# Side-chain chemistry at the interface between a minibinder and Prevotella GldH

A surface built from β-strands and an adjoining loop poses a mixed chemical problem for a helical binder. Nonpolar side chains lie among charged residues and exposed backbone groups, and covering the former risks stripping water from the latter without supplying new partners. The site examined here, on the gliding motility-associated lipoprotein GldH from Prevotella, was of this kind.

The target sequence was: MRSKVYTLLYYIAFITLVINATSCDDPRTYDKYQTVSTRAWYRNDTLKFDIPRQWEGKYMLDIGVRTAKTFPYRGITFLINRKLISIKGKKKTTQNYRDTIRCQLIDNEGQVIGRDGISNNVFRSHIILLHLQRNDSMHITIQHNMSKDALQGVNNIGVRLTKAIK

The starting design, an 86-residue minibinder, was: NEFFSAELPESPEERRRFLIRQKYYLYKELKRYPPGSRVREQIQFALDVLEDNLPEAAEDEAVFQRLVQILQVVVRAIEAEEEEEQ

Co-folded model of the target and the binder:
Amino acid sequence: MRSKVYTLLYYIAFITLVINATSCDDPRTYDKYQTVSTRAWYRNDTLKFDIPRQWEGKYMLDIGVRTAKTFPYRGITFLINRKLISIKGKKKTTQNYRDTIRCQLIDNEGQVIGRDGISNNVFRSHIILLHLQRNDSMHITIQHNMSKDALQGVNNIGVRLTKAIK
Amino acid sequence: NEFFSAELPESPEERRRFLIRQKYYLYKELKRYPPGSRVREQIQFALDVLEDNLPEAAEDEAVFQRLVQILQVVVRAIEAEEEEEQ
């Protein structure tokens, strides 16, 4: 009797653990990184991200940055173009937006703001909060807007779209 | 700024008070911007999300942290707009 009760409790605990491990409520609907040029990221090297059709709702759009440990700047400025594509029936309309975003990497006290990884420092900056209609999609382009044309030490640039909590 | 501190509130009551303070701050900031401006639309978005989620966020740390991230986005947008005005 007690052995069967403990065995049952063990199965319940194990099933609960498995359900939690396999039950993923991931609000990310797009999360892609691109590798920047091996020599340098030139200002006119435009990175393109194509976000497919989304469900209606409220979203958060973010830029991700992975840098070498030796990246020499405290921040990076980006030029971001968004082309919002809306489809209602057979009609397709577009809206274009331009944003200048500064991603601070090092705080005023000299500490890395992002996540310190083994081979990279990982940073994330918010671009904008978006209200999307059903079947909206976006084409996003990203360029750096630093004073120097050839930016060294950036490994990857990413775009993430996350559904807001409600 | 409270959003950039490592010491965010941990108890449900402290979280609730923190979120109520942010709601009040954002409501005041909303009035500074004309209807249709980008910053005003971002503030209104954050107020809507805050109102819808405040009870759950006070009790659930994961929901609270996500709401704080949304609020940080709006605060940074306000700060960026103020810098351009200077």
């Amino acid at each position: 009797m007690r052995s069967k009760v403990y065995t049952l409790l063990y199965y319940i605990a194990f099933i609960t653990l498995v359900i939690n491990a396999t039950s993923c409520d991931d609000p990310r609907t797009y999360d892609k990184y691109q590798t920047v040029s091996t020599r340098a990221w030139y200002r006119n090297d435009t990175l393109k991200f194509d976000i497919p059709r989304q469900w209606e709702g409220k979203y958060m759009l973010d830029i991700g940055v992975r840098t070498a440990k030796t990246f020499p700047y405290r921040g990076i400025t980006f030029l971001i173009n968004r082309k919002l594509i809306s489809i209602k029936g057979k009609k397709k309309t577009t809206q274009n937006y331009r944003d200048t975003i500064r991603c601070q990497l090092i705080d005023n006290e000299g500490q890395v703001i992002g996540r310190d990884g083994i081979s990279n420092n990982v940073f994330r900056s918010h671009i904008i909060l978006l209200h999307l209609q059903r079947n909206d999609s976006m084409h996003i382009t990203i360029q750096h807007n630093m004073s120097k044309d050839a930016l060294q030490g950036v490994n990857n640039i990413g775009v993430r779209l996350t559904k807001a909590i409600k | 700024n409270e959003f950039f501190s490592a010491e965010l509130p941990e108890s449900p009551e402290e979280r609730r008070r923190f979120l109520i303070r942010q709601k009040y701050y954002l409501y005041k900031e909303l009035k500074r911007y004309p209807p249709g401006s980008r910053v005003r639309e971002q503030i209104q978005f954050a107020l809507d999300v805050l109102e819808d989620n405040l009870p759950e966020a006070a009790e659930d740390e994961a929901v609270f942290q996500r709401l704080v991230q949304i609020l940080q986005v709006v605060v940074r947008a306000i700060e960026a707009e103020e810098e351009e005005e200077q």

The binder faced the site with its second and third helices, and each trial made one edit to the current lead, initially the starting design. Every structure and binding outcome described here was predicted by computation rather than measured.

## Trial 1: histidine in place of Arg66

The binder's Arg66, in helix 3, hydrogen-bonded to the backbone of the target's Lys163 and rested against Ile165. With histidine in its place, predicted binding was weaker. The variant could not be placed reliably on the target, perhaps because histidine was too short to reach that backbone.

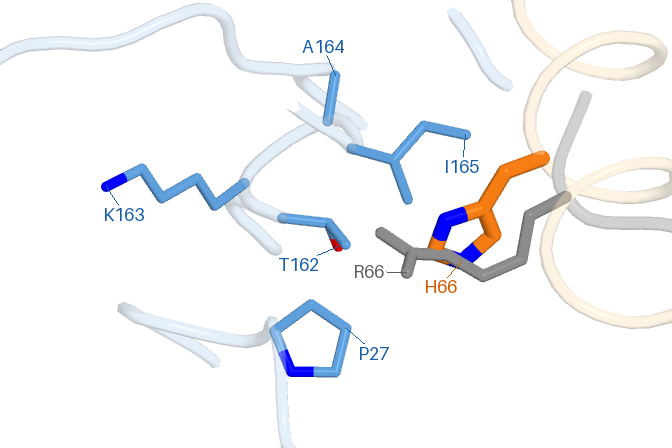
Histidine (orange) in place of the binder's Arg66 (gray), with target residues in blue, including Thr162, Lys163, Ala164 and Ile165. Here and below, any dashes link polar atoms that lie close in one sampled model; the discussion ignores those that don't recur across predictions.

## Trial 2: leucine in place of Arg76

Further along helix 3, leucine replaced Arg76, which only grazed the target's His126. Predicted binding weakened, and no dependable arrangement of the complex emerged. So marginal an original contact did not explain the loss.

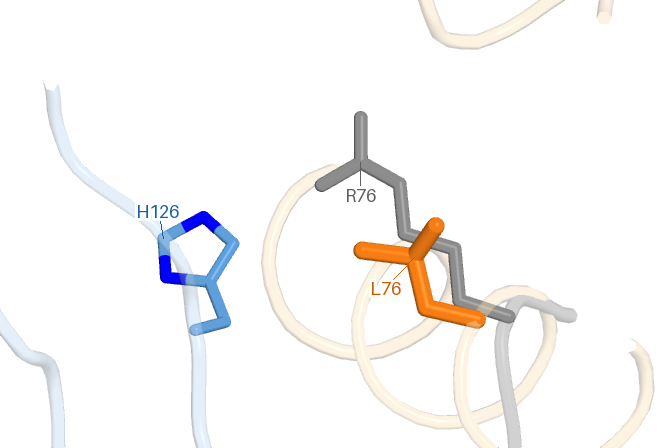
Leucine in place of Arg76, with the target's His126.

## Trial 3: glutamate in place of Val73

Val73 of helix 3 lay against the target's His126 and Leu129. Glutamate here gave weaker predicted binding. The binder's position became uncertain, plausibly because a carboxylate is costly to bury beside a leucine.

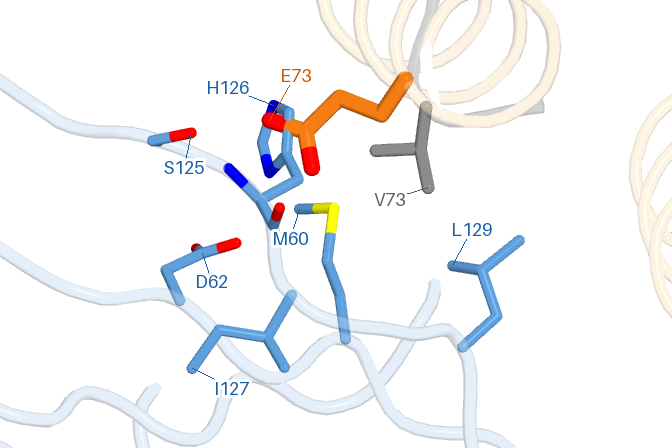
Glutamate in place of Val73, overlaid on the earlier pose near the target's Met60, His126, Ile127 and Leu129.

## Trial 4: arginine in place of Val49

In helix 2, arginine was substituted for Val49, which made a nonpolar contact with the target's Ile165. The variant was predicted to bind more weakly and had no well-defined pose. A long cationic side chain may have been hard to accommodate near the target's Lys58 and Lys166.

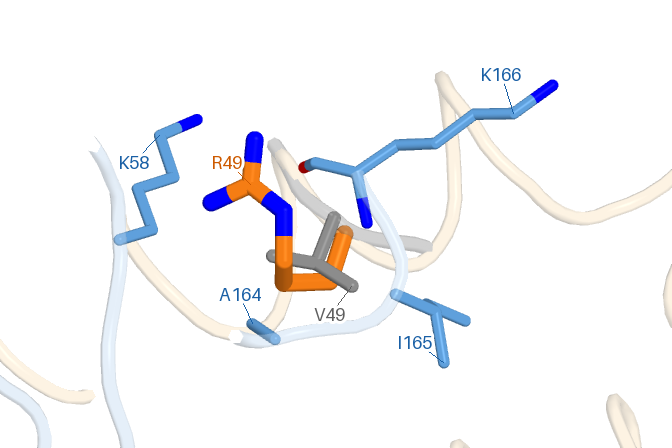
Arginine in place of Val49, overlaid on the earlier pose with the target's Lys58, Ala164, Ile165 and Lys166.

## Trial 5: threonine in place of Asp48

Asp48 of helix 2 sat just within reach of the target's Lys58. When it became threonine, predicted binding was weaker. New contacts could not be assigned with confidence, but removing a negative charge near the lysine may have cost some attraction.

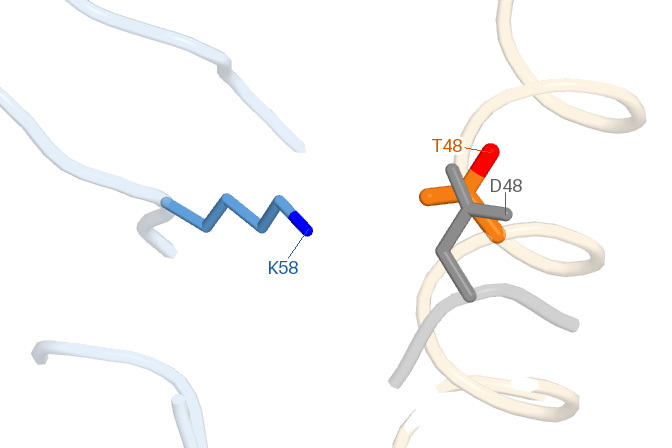
Threonine in place of Asp48, with the target's Lys58.

## Trial 6: glutamine in place of Val63

Val63 of helix 3 brushed the target's Ile165. Exchanging it for glutamine left predicted binding about the same, and the edit was not retained. Glutamine made an equally faint contact, suggesting a tolerant position at the rim. Elsewhere, the binder's Gln69 met the target's Met60, while its Arg38 left the target's Ile128.

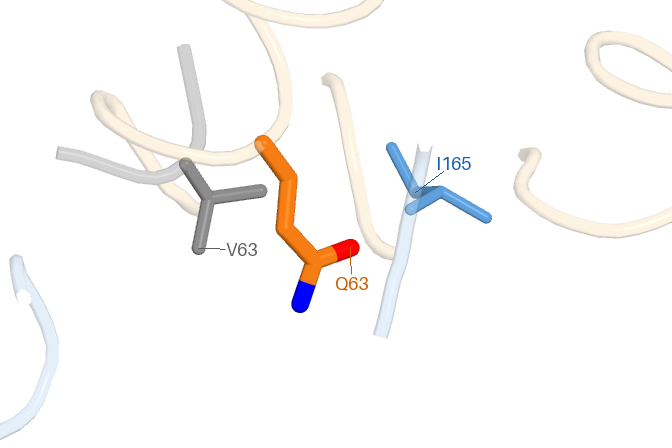
Glutamine in place of Val63, with the target's Ile165.

## Trial 7: histidine in place of Asn53

Asn53 of helix 2 leaned on the target's Ile165 and Lys166. With histidine there, predicted binding was much stronger, and the variant became the current lead.

His53 kept only the Ile165 contact. Elsewhere, the binder's Phe45 reached the target's Ala164, and its Arg66 gained contact with the target's Met60 and a hydrogen bond to Thr162, although its Arg38 lost the target's Ile128. The flat ring may have covered Ile165 better than the amide and settled the helices against the loop.

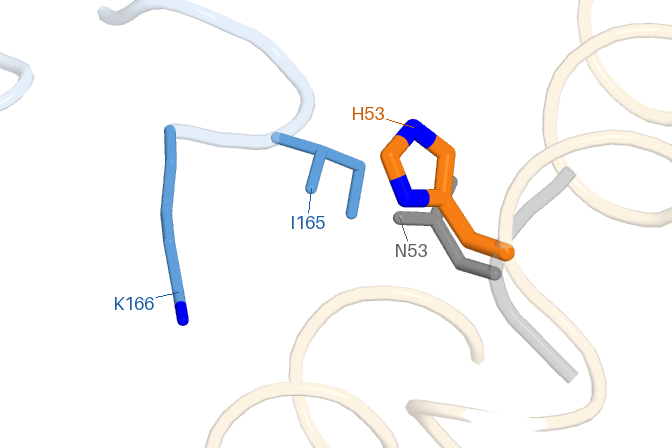
Histidine in place of Asn53, with the target's Ile165 and Lys166.

## Trial 8: leucine in place of Val49

In the current lead, Val49 touched both Lys58 and Ile165 of the target. Leucine at this position weakened predicted binding. It retained Lys58 but lost Ile165, which suggested that even an uncharged side chain could be too large for this space.

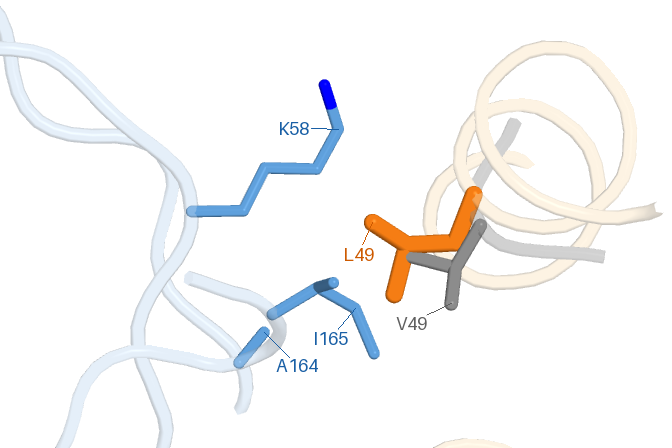
Leucine in place of Val49, with the target's Lys58, Ala164 and Ile165.

## Trial 9: glutamate in place of Asp48

The binder's Asp48, still in glancing contact with the target's Lys58, was changed to glutamate. Predicted binding was stronger, and the edit joined His53 in the current lead. Glu48 lay along Lys58 and formed a salt bridge with it. The extra methylene group probably brought the same charge within pairing distance.

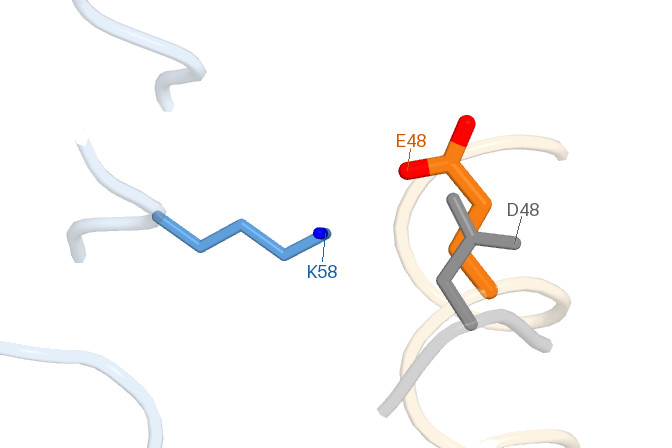
Glutamate in place of Asp48, with the target's Lys58.

## Trial 10: aspartate in place of Arg38

Arg38 of helix 2 formed a salt bridge with the target's Asp99. Putting aspartate there made predicted binding much weaker. The new carboxylate sat close to Asp99, so attraction had probably given way to repulsion. Helix 3 also rearranged its contacts, gaining some at Val63 and Ile70 and losing others at Arg66, Leu67 and Gln69.

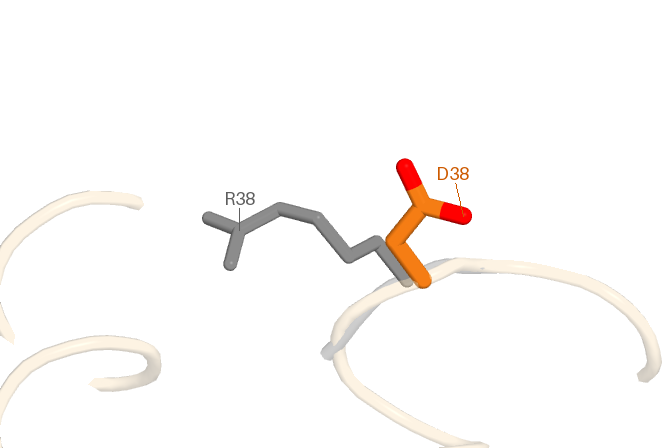
Aspartate in place of Arg38, with the earlier binder overlaid on the new pose and no target residue near enough to be drawn.

## Trial 11: histidine in place of Glu48

Histidine replaced the binder's Glu48, the salt-bridge partner of the target's Lys58. The result was much weaker predicted binding. His48 scarcely reached the lysine, and a new contact between the binder's Ile70 and the target's Ala164 did not compensate. As with threonine, the missing negative charge was the likely cause.

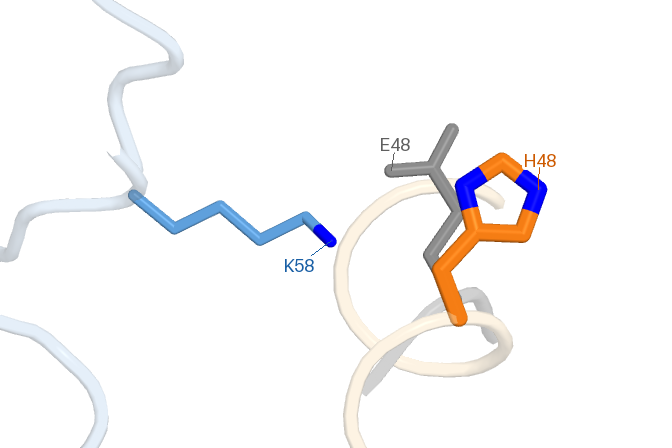
Histidine in place of Glu48, with the target's Lys58.

## Trial 12: glutamate in place of Arg76

Arg76 of the current lead donated a hydrogen bond to the backbone of the target's His126. With glutamate substituted, predicted binding was far weaker.

Glu76 touched and hydrogen-bonded to His126, and the binder's Arg38 and Ile70 gained contacts. However, its Arg66 lost the target's Met60, Thr162 and Ile165. Neither glutamate nor the earlier leucine could offer a side-chain hydrogen bond to a backbone carbonyl, so arginine may have helped to align helix 3.

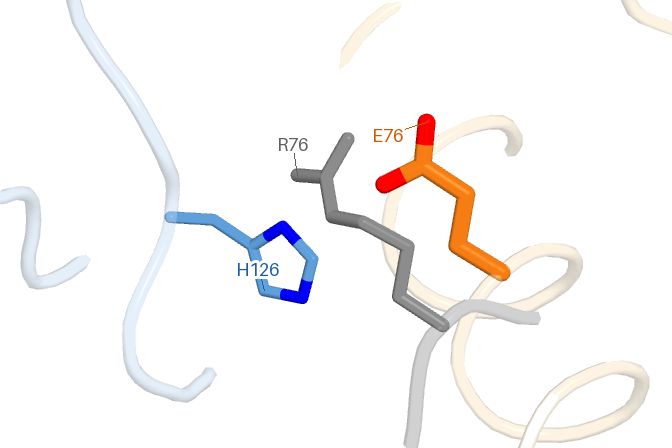
Glutamate in place of Arg76, with the target's His126.

## Trial 13: tyrosine in place of Arg66

The binder's Arg66 now lay against the target's Met60, Ala164 and Ile165, and hydrogen-bonded to Thr162 and the backbone of Lys163 and Ala164. Tyrosine in its place greatly weakened predicted binding. No trustworthy pose was found, presumably because a rigid ring bearing a hydroxyl could not reproduce the guanidinium group's hydrogen bonds.

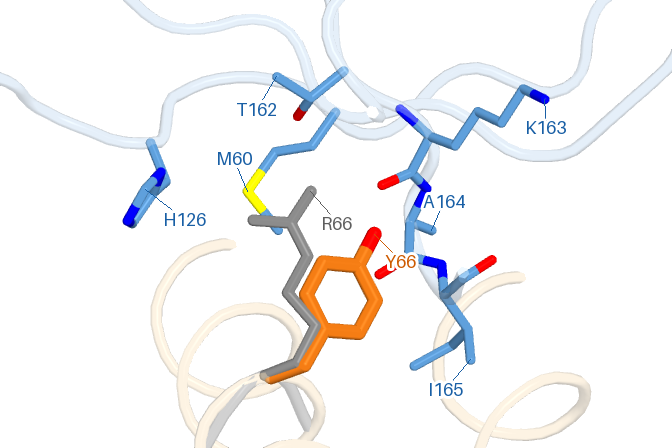
Tyrosine in place of Arg66, overlaid on the earlier pose near the target's Met60, Thr162, Lys163, Ala164 and Ile165.

## Trial 14: lysine in place of Gln42

Gln42 of helix 2 rested on the target's Leu129 and hydrogen-bonded to its backbone. The lysine variant was predicted to bind much more weakly. Lys42 hardly met Leu129, and the binder's Arg66 lost the target's Met60, Thr162 and Ala164, although its Val63 gained the target's Ile165. An amide can both donate and accept hydrogen bonds, which probably suited the exposed strand better than a charged amine.

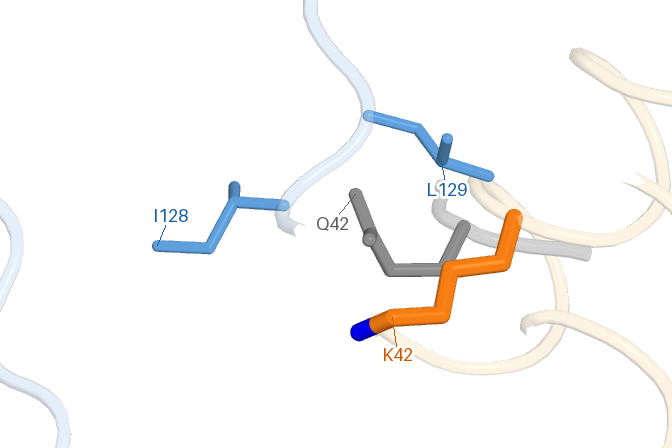
Lysine in place of Gln42, with the target's Ile128 and Leu129.

## Trial 15: tyrosine in place of Val49

Tyrosine was introduced at the binder's Val49, which adjoined the target's Lys58 and Ile165. Predicted binding became much weaker, and the complex could not be modelled with confidence. Arginine, leucine and tyrosine are all larger than valine, making limited room the simplest common explanation.

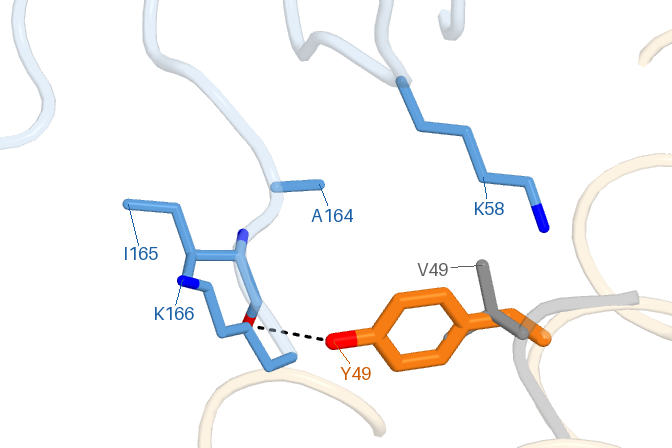
Tyrosine in place of Val49, with the target's Lys58, Ala164, Ile165 and Lys166.

## Trial 16: tyrosine in place of Arg38

The binder's Arg38, paired with the target's Asp99, was exchanged for tyrosine. Much weaker predicted binding followed. Tyr38 hydrogen-bonded to the backbone of the target's Ile127, and the binder shifted, gaining contacts through Asp52 and Val63 while losing others through Leu67, Gln69 and Val73. Both this edit and the earlier aspartate removed the salt bridge to Asp99, implying that the positive charge mattered.

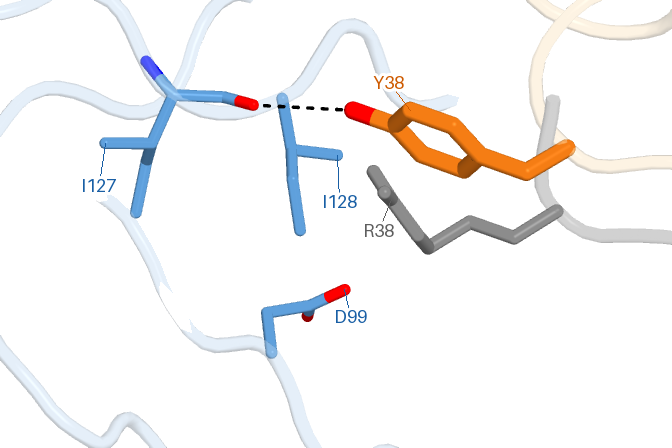
Tyrosine in place of Arg38, with the target's Asp99, Ile127 and Ile128.

## Trial 17: histidine in place of Arg66

Histidine was tried again at Arg66, now in a binder whose arginine engaged the target's Met60 and the stretch from Thr162 to Ile165. This time predicted binding was much weaker, and the pose was again unresolved. The penalty may have exceeded that in trial 1 because the arginine had more interactions to lose.

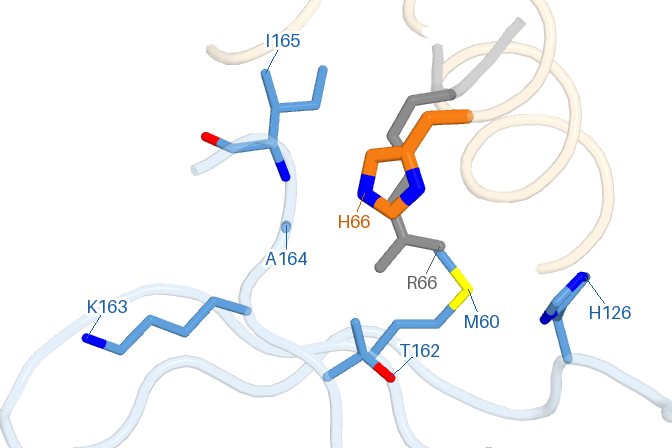
Histidine in place of Arg66, near the target's Met60, Thr162, Lys163, Ala164 and Ile165.

## Trial 18: isoleucine in place of Phe45

Phe45 of helix 2 covered the target's Lys58, Leu129, Leu130 and Ala164. Isoleucine there strengthened predicted binding, and the edit was carried forward.

Ile45 exchanged Ala164 for the target's His131 and kept the other contacts. The binder's Asp52 also formed a salt bridge with the target's Lys58, while its Val63 and Ile70 met the target's Ile165 and Ala164, respectively. The smaller side chain may have let both helices sit closer to the surface.

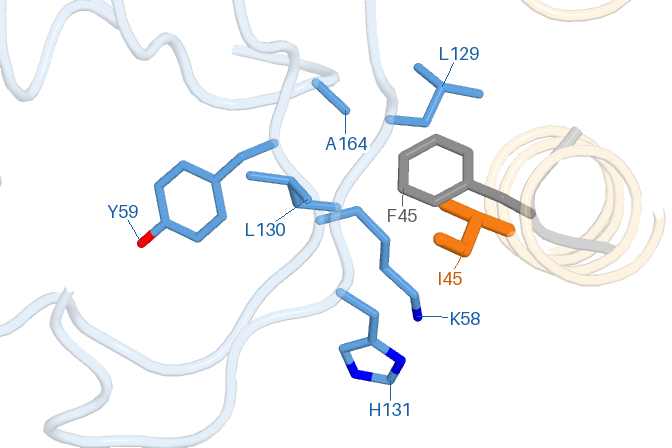
Isoleucine in place of Phe45, with the target's Lys58, Tyr59, Leu129, Leu130, His131 and Ala164.

## The design with Ile45, Glu48 and His53

The best design overall combined histidine in place of Asn53, glutamate in place of Asp48 and isoleucine in place of Phe45. Its predicted binding was much stronger than that of the starting design, and its interface was modelled with confidence.

Its sequence was: NEFFSAELPESPEERRRFLIRQKYYLYKELKRYPPGSRVREQIQIALEVLEDHLPEAAEDEAVFQRLVQILQVVVRAIEAEEEEEQ

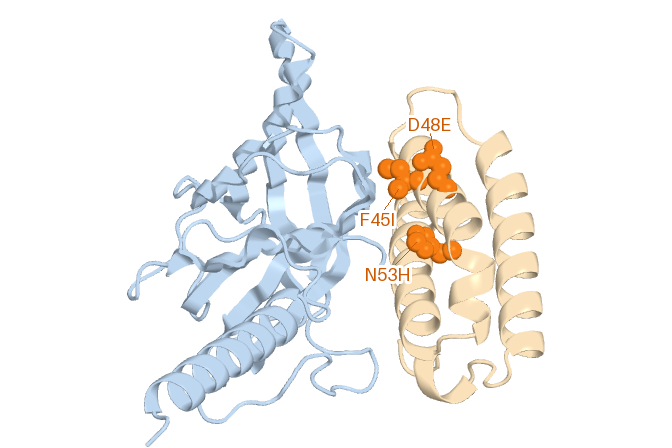
The whole final complex, with the target in pale blue, the binder in pale orange and the side chains that differ from the start as orange spheres.

The predictions favored a binder that combined compact nonpolar side chains with well-placed polar partners. Isoleucine at binder position 45 and valine at 73 covered the region around the target's Leu129, assisted by the binder's Ile70, which was never varied. Valine at 49 and histidine at 53 suited the target's Ile165, whereas position 63 tolerated glutamine.

Among the binder's polar positions, the predictions favored arginine at 38 for the target's Asp99 and glutamate at 48 for its Lys58. The target's exposed backbone was best served by glutamine at 42 and arginines at 66 and 76. The changes to avoid, on this computed evidence, were enlarging position 49, burying a negative charge at 73, removing or reversing the paired charges, and replacing the side chains that hydrogen-bonded to the target's backbone.